Side-chain fit in a minibinder against a proline-rich loop surface

A site made entirely of loops, rich in proline, leucine and aromatic residues, poses a mixed chemical problem: a binder must cover uneven nonpolar patches while accommodating the exposed backbone and polar side chains between them. Here that site belongs to an endoribonuclease L-PSP/chorismate mutase-like domain-containing protein, and the binder is a helical protein of 67 residues. All structures and effects on binding are computed, and none has been tested by experiment.

The target sequence is: MTTLTGRAGVAGYGDHSVTAHLPLRHGGVVVESRIQARGLYLPPPLRLPADAPMPFAWARRFGDRVHISGHGPQAPDGNPAGPFGRVGIEVSPDEARQSARLALLAVLGSLKREIGDLGRVAAWLRLEGFVLTAAGFDRATTVVAAASELLVDLFGPETGRHARTAVGVTATPLNSPVVIAAEVALRT

The starting binder is: MTTKERYEAAFARLIARGVDPEGIARLEREVNEKFGDDGEKLFSKLLDRAGDDRVFLALLRALVILA

Predicted starting complex, target first:
Amino acid sequence: MTTLTGRAGVAGYGDHSVTAHLPLRHGGVVVESRIQARGLYLPPPLRLPADAPMPFAWARRFGDRVHISGHGPQAPDGNPAGPFGRVGIEVSPDEARQSARLALLAVLGSLKREIGDLGRVAAWLRLEGFVLTAAGFDRATTVVAAASELLVDLFGPETGRHARTAVGVTATPLNSPVVIAAEVALRT
Amino acid sequence: MTTKERYEAAFARLIARGVDPEGIARLEREVNEKFGDDGEKLFSKLLDRAGDDRVFLALLRALVILA
Repeated sequence: MTTLTGRAGVAGYGDHSVTAHLPLRHGGVVVESRIQARGLYLPPPLRLPADAPMPFAWARRFGDRVHISGHGPQAPDGNPAGPFGRVGIEVSPDEARQSARLALLAVLGSLKREIGDLGRVAAWLRLEGFVLTAAGFDRATTVVAAASELLVDLFGPETGRHARTAVGVTATPLNSPVVIAAEVALRT
Repeated sequence: MTTKERYEAAFARLIARGVDPEGIARLEREVNEKFGDDGEKLFSKLLDRAGDDRVFLALLRALVILA
């Protein structure tokens, strides 16, 4: 019953050694393949000079939990991705939903660098969405929902199901319209 | 253009597009305080990496605020 998780020796697509990257039954190769099939990308780290120290980790693992810092949208080269500014003024809600998707992909990039294989995620426990808003803009939840939808699409309705915070804020560090943070539990 | 002229031109374009000049001056001062004589080289490196002015500003903010 629980004999699967890794060895595989199971015939067919999933288990032939000729493709050493073939996933464990819940493996990250499946998630990465879904990302690639959708024309999406996992960005590299934010492009700061290598000697710029950070007083925090982009992702921190302790036991079977990984806490992932707030990420803004990133371009394929790792630079911050525009647009920049307040949703409802400089950035439209539709643009912000796309920014939320890119911020989620940045979260996944840092997570993958920390754990090596996105298939190690047993559950997304929490997603925290912070939206840089104009006064009176009350649709932060609609913006963050774009990230939630992508997360469930990539990880499935059980693993990708998550608790959530989605709120408006008056400032973000890079003037990005969306910042996403998260917490996951890993398979043991 | 000289290296300095390039990033000063980027600052000028940002200001022309509505970015607060005081905010830019503060960021510039903070880079120089953190990195001393290397500050101008960092402006150049970030400008070269950025490819456009808004991304340059975001990277500059990241250097000052996150680092």

Each trial mutates the binder and is compared with the parent sequence, meaning the best design up to that point.

The first trial, Arg49Met in helix 3, is predicted to impair binding. The arginine hydrogen-bonds to the backbone of target Arg47 and Leu48 and lies against target Pro49, although it also brings its positive charge near that of Arg47. With methionine, the binder cannot be placed reliably. Losing those hydrogen bonds may be costly in this background, and the starting design is retained.

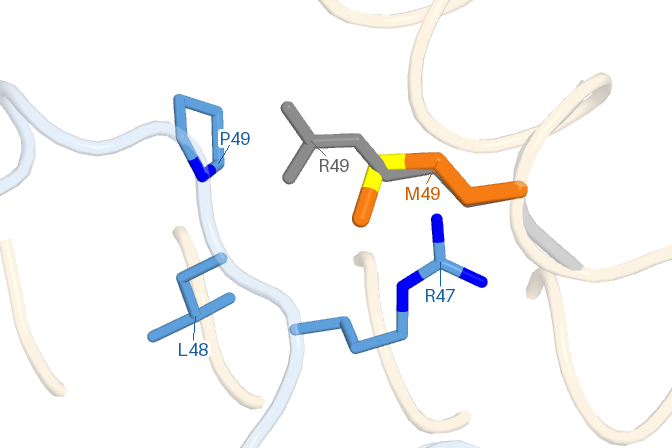
Arg49Met overlaid on the parent's pose, with the old side chain in gray, the new one in orange, and target Arg47, Leu48 and Pro49 in blue. Each close-up shows one of several predicted models, with close polar atoms joined by dashes; only those that persist from model to model count as bonds in the text.

Val55Ile, in helix 4, scores below the parent sequence. Valine rests against target Asn79, whereas the isoleucine variant has no dependable binding pose. Both side chains are branched and nonpolar, so there may simply be little room for another carbon.

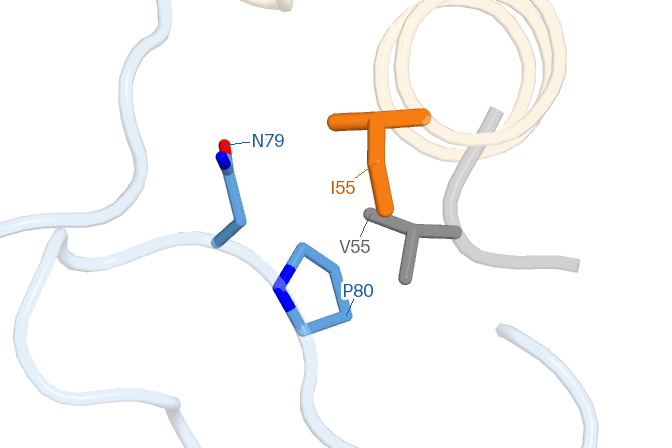
Val55Ile beside target Asn79 and Pro80.

Ala67Trp is expected to hurt binding. The binder's terminal alanine only grazes the target loop from Ala52 to Pro55. A large indole ring could in principle cover more of that loop, but the variant's placement is uncertain, perhaps because the ring is hard to accommodate.

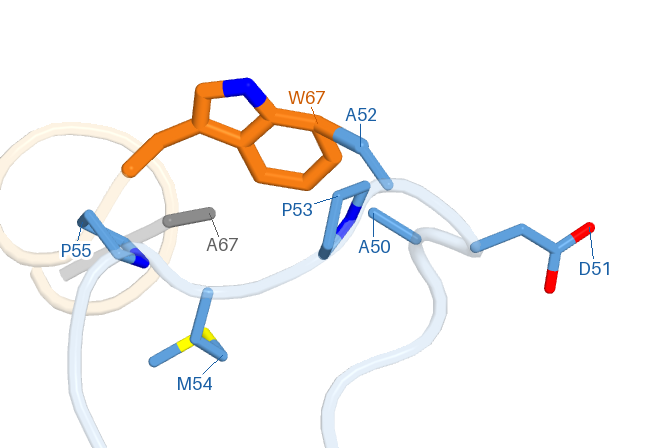
Ala67Trp alongside the target loop from Ala50 to Pro55.

With Arg54Gln, in helix 4, predicted binding is stronger. Both residues lie against target Phe84, so the contacts do not explain the gain. A shorter, neutral side chain may be easier to hold beside this ring. Gln54 is carried forward.

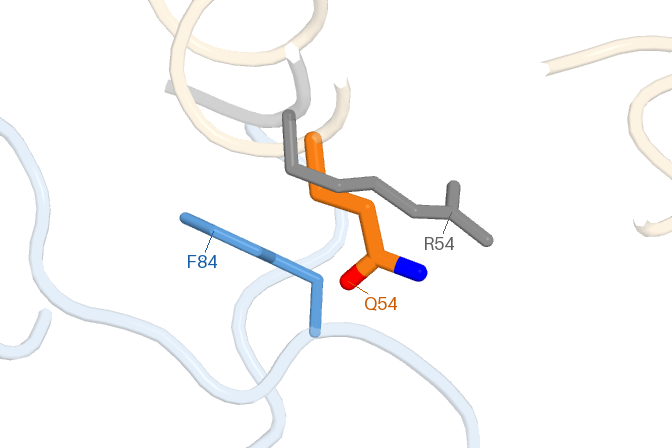
Arg54Gln next to target Phe84.

Arg49Leu scores far below the new parent sequence. Here the arginine hydrogen-bonds to target Asn79 and the backbone of target Arg47, while the leucine variant finds no convincing pose. Leucine's side chain cannot form these bonds, and its branched shape may fit poorly where a slender chain lay.

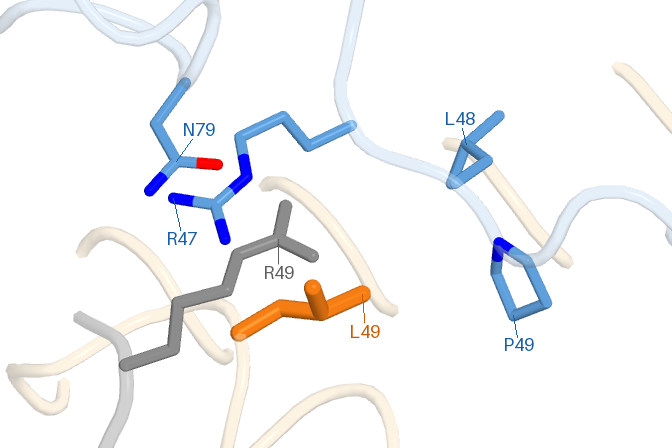
Arg49Leu among target Arg47, Leu48, Pro49 and Asn79.

Predicted binding is much weaker with Leu46Arg, in helix 3. The binder's leucine meets the nonpolar ring of target Pro49, and no reliable complex emerges once it is replaced. A long, charged side chain is probably costly to bury there, especially near the like charge of target Arg47.

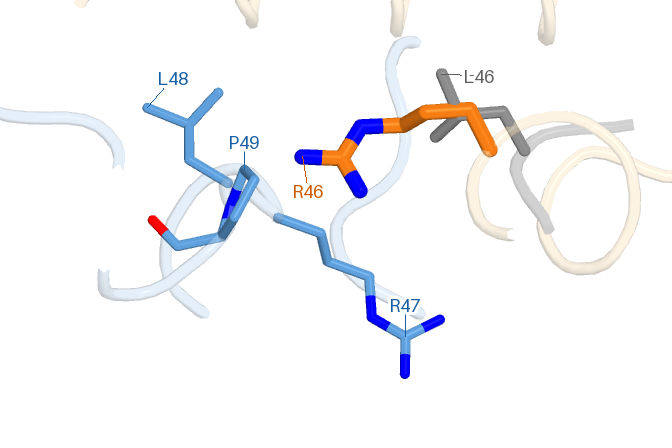
Leu46Arg facing target Arg47, Leu48 and Pro49.

The next trial repeats Arg49Met, now in a binder carrying Gln54, and this time the mutation is predicted to improve binding. Methionine gives up the hydrogen bond to target Arg47 but removes the neighboring like charge and lies against target Pro49, while its backbone bonds to target Asn79. The two trials of this mutation differ only at binder position 54, so the value of the exchange appears to depend on its background. Met49 joins the parent sequence.

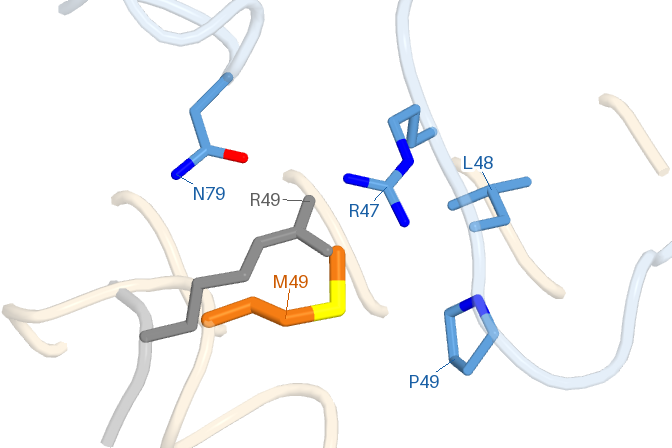
Arg49Met with target Arg47, Leu48, Pro49 and Asn79.

Leu66Pro is expected to hurt binding severely. This leucine, at the end of helix 4, touches target Met54 and Pro173, and the proline variant has no well-defined pose. Proline shortens the nonpolar reach and lacks the backbone hydrogen that a helix uses, so both contact and local structure may suffer.

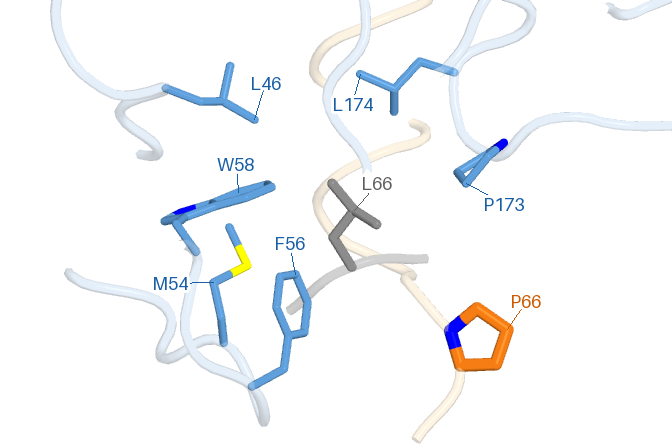
Leu66Pro overlaid on the parent's pose, near target Met54, Phe56, Trp58 and Pro173.

Ala58Met, in helix 4, scores below the parent sequence. Alanine sits against target Pro80 and Phe84, whereas methionine keeps only Pro80. New contacts appear elsewhere, including a salt bridge from binder Lys45 to target Asp51, but binder Met49 and Val55 lose target Asn79, and binder Gln54 loses target Phe84. The larger residue seems to lever the binder away from this side of the site.

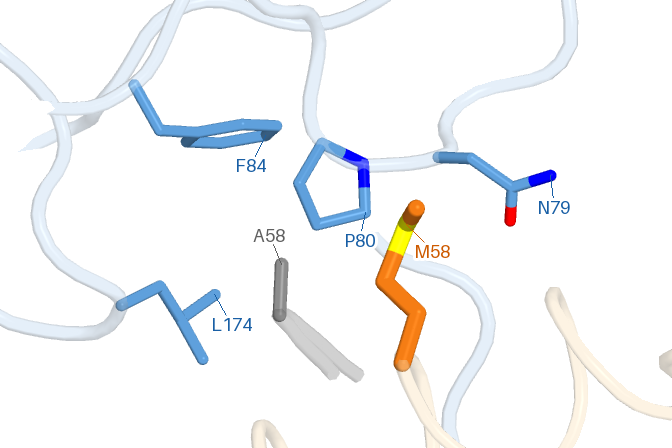
Ala58Met near target Asn79, Pro80, Phe84 and Leu174.

Together, Lys45Glu and Gln54Arg make predicted binding much weaker. In the parent sequence, the lysine touches target Pro49 and the glutamine target Phe84; the double mutant cannot be positioned with confidence. The second mutation reverses an earlier gain, and glutamate might be repelled by target Asp51, but their shares of the loss cannot be separated.

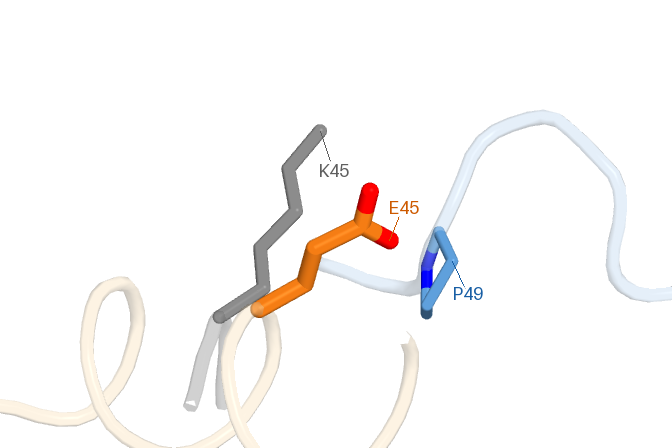
Lys45Glu beside target Pro49.

Ala62Val is predicted to impair binding greatly. The alanine in helix 4 fits against target Leu48 and Leu174, while valine leaves the complex unresolved. Although valine suits leucines chemically, its branching probably crowds a close approach, and it is also less favorable in a helix.

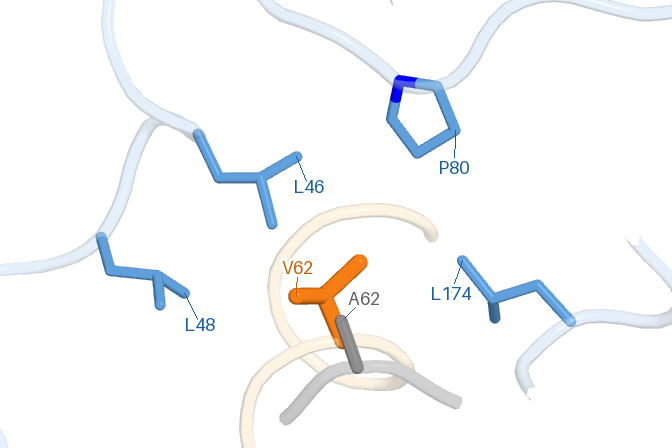
Ala62Val among target Leu46, Leu48, Pro80 and Leu174.

Gly23Val scores above the parent sequence and is kept. Neither residue at this position in helix 2 makes lasting contact with the target, so the interface offers no explanation. Replacing a flexible glycine may steady the binder's own fold.

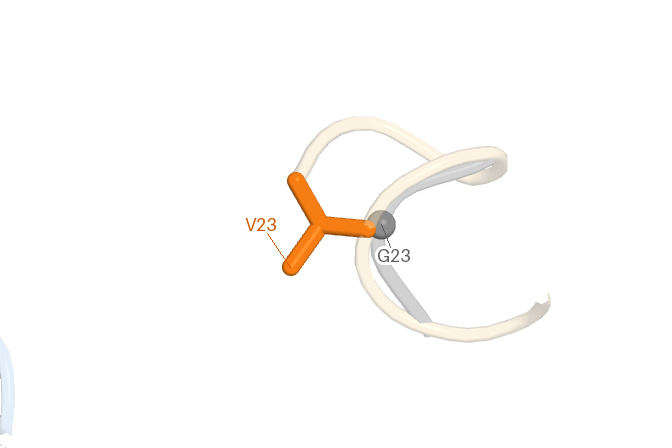
Gly23Val, with no target residue close enough to be drawn.

The pair Leu42Glu and Ala58Arg is expected to hurt binding badly. The leucine in helix 3 covers target Pro49 and Ala50, and the alanine meets target Pro80 and Phe84. The variant has no trustworthy pose. Each mutation puts a charge against a nonpolar patch, and arginine adds considerable bulk, so either or both could be responsible.

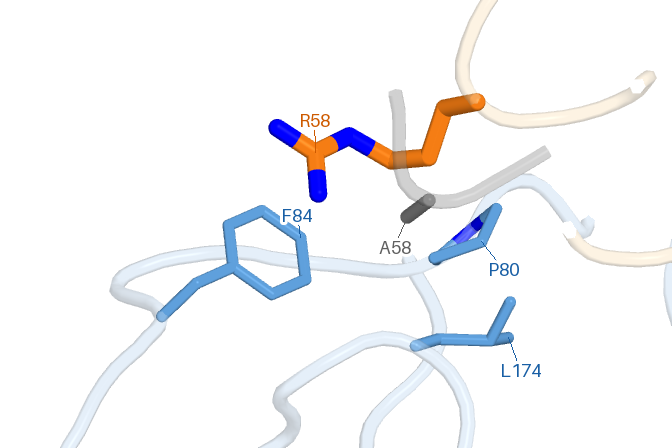
Ala58Arg facing target Pro80, Phe84 and Leu174.

Predicted binding is weaker when Met49Arg is combined with Arg61Lys. The restored arginine bonds to the backbone of target Arg47 but loses methionine's nonpolar contacts with that residue and target Pro49. In helix 4, lysine keeps target Leu174 but no longer reaches target Asn175. Both losses are plausible causes, and the trial isolates neither.

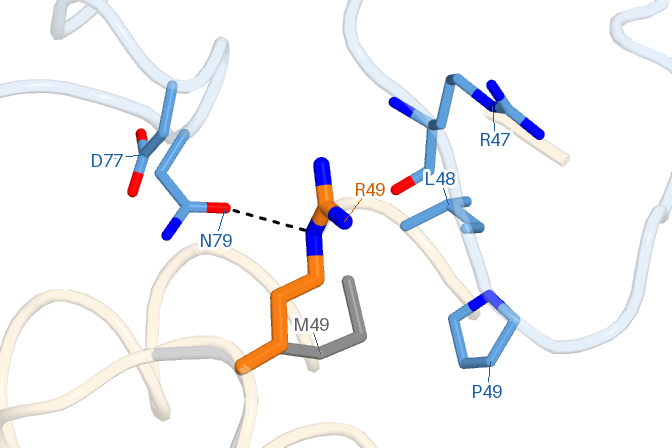
Met49Arg near target Arg47, Pro49, Asp77 and Asn79.

Leu46Ala is expected to help binding. Alanine still touches target Pro49, as leucine did. Binder Leu42 loses that proline, but binder Leu63 gains it, while binder Met49 and Ala67 reach target Leu48 and Ala52, respectively. The smaller side chain may let the target loop settle more closely between helices 3 and 4. Ala46 is carried forward.

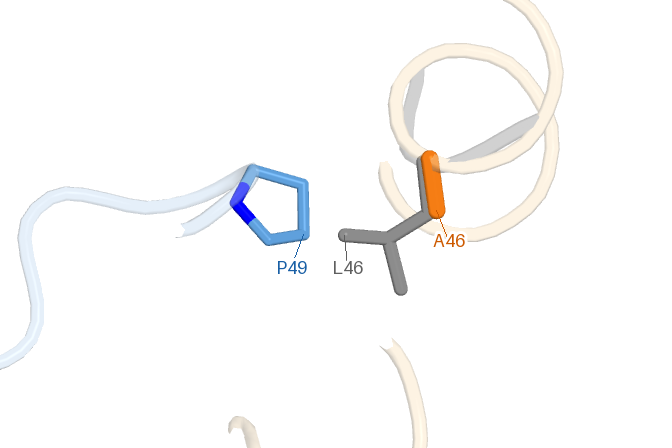
Leu46Ala against target Pro49.

A variant with Ala46Met and Gln54Met scores below this parent sequence. The methionines keep the existing partners, target Pro49 and Phe84. However, target Pro49 trades binder Leu63 for binder Leu42, which loses target Ala50, and binder Leu66 loses target Leu174. This partial reversal is consistent with a preference for a small residue at binder position 46, though the other mutation may contribute.

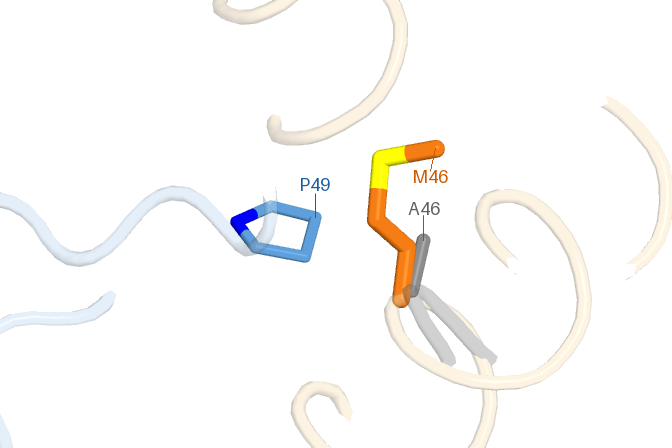
Ala46Met next to target Pro49.

Leu42Val and Met49Gln together are predicted to improve binding, and both enter the parent sequence. Valine preserves the contact with target Ala50. Glutamine gives up target Leu48 but still lies along target Arg47 and Pro49, adding side-chain hydrogen bonds to the Arg47 backbone and target Asn79. Binder Leu59, Leu66 and Ala67 also gain target Pro49, Phe56 and Met54, respectively. A neutral amide plausibly offers arginine's hydrogen bonding without its repulsion, but the credit belongs to the pair.

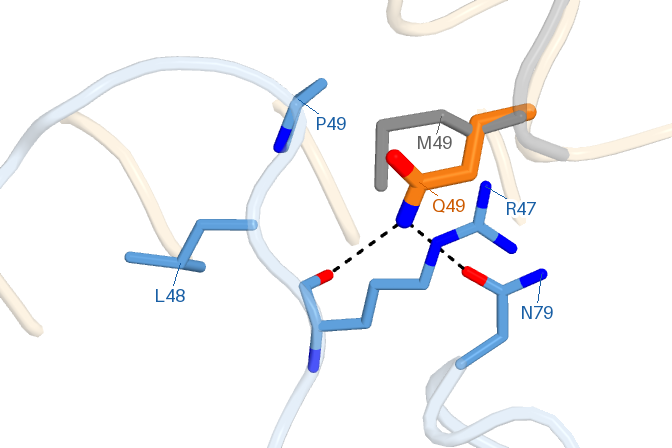
Met49Gln among target Arg47, Leu48, Pro49 and Asn79.

With Leu63Trp, in helix 4, predicted binding is much weaker. Leucine touches target Pro49 and Ala50; tryptophan touches target Leu48 and Pro49 and hydrogen-bonds to the backbone of target Arg47. Meanwhile, binder Phe35 and Val42 lose target Ala50, and binder Ala46 loses target Pro49. The ring appears to make its own contacts at the expense of its neighbors, and the leucine is retained.

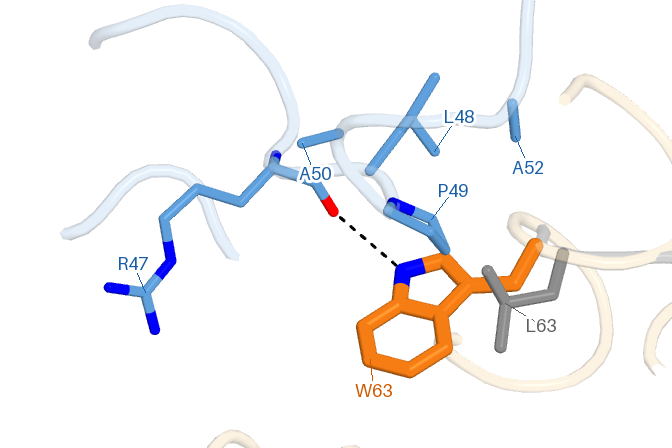
Leu63Trp beside target Arg47, Leu48, Pro49, Ala50 and Ala52.

The best design overall carries Gly23Val, Leu42Val, Leu46Ala, Arg49Gln and Arg54Gln, and its predicted binding is far stronger than that of the start, with a confidently modeled interface. Its sequence is: MTTKERYEAAFARLIARGVDPEVIARLEREVNEKFGDDGEKVFSKALDQAGDDQVFLALLRALVILA

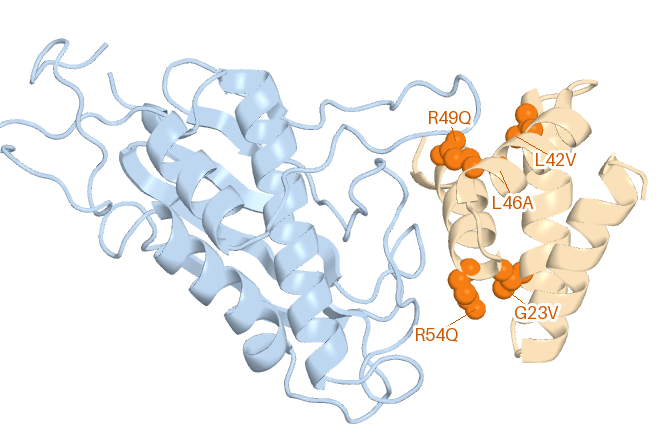
The final complex, with the target in pale blue, the binder in pale orange and the side chains that differ from the start as orange spheres.

The predictions favor a close-fitting, largely nonpolar face on helices 3 and 4. Binder Phe35, Val42, Lys45, Ala46, Leu59 and Leu63 surround target Pro49 and Ala50, with a small side chain preferred at binder position 46. Alanine is also favored at binder position 58, against target Pro80 and Phe84, and at position 62, against target Leu174. Binder Leu66 supplies the longer nonpolar reach to target Met54, Phe56, Trp58, Pro173 and Leu174. The best combination has neutral glutamines at binder position 49, bridging the backbone of target Arg47 and target Asn79, and at position 54, beside target Phe84, with valine at position 23 away from the interface.

The predictions disfavor new charges against the nonpolar patches, proline at binder position 66, leucine at 49, and extra bulk at 55, 58, 62, 63 or 67. On this surface, they favor side chains that leave their neighbors room to reach the target.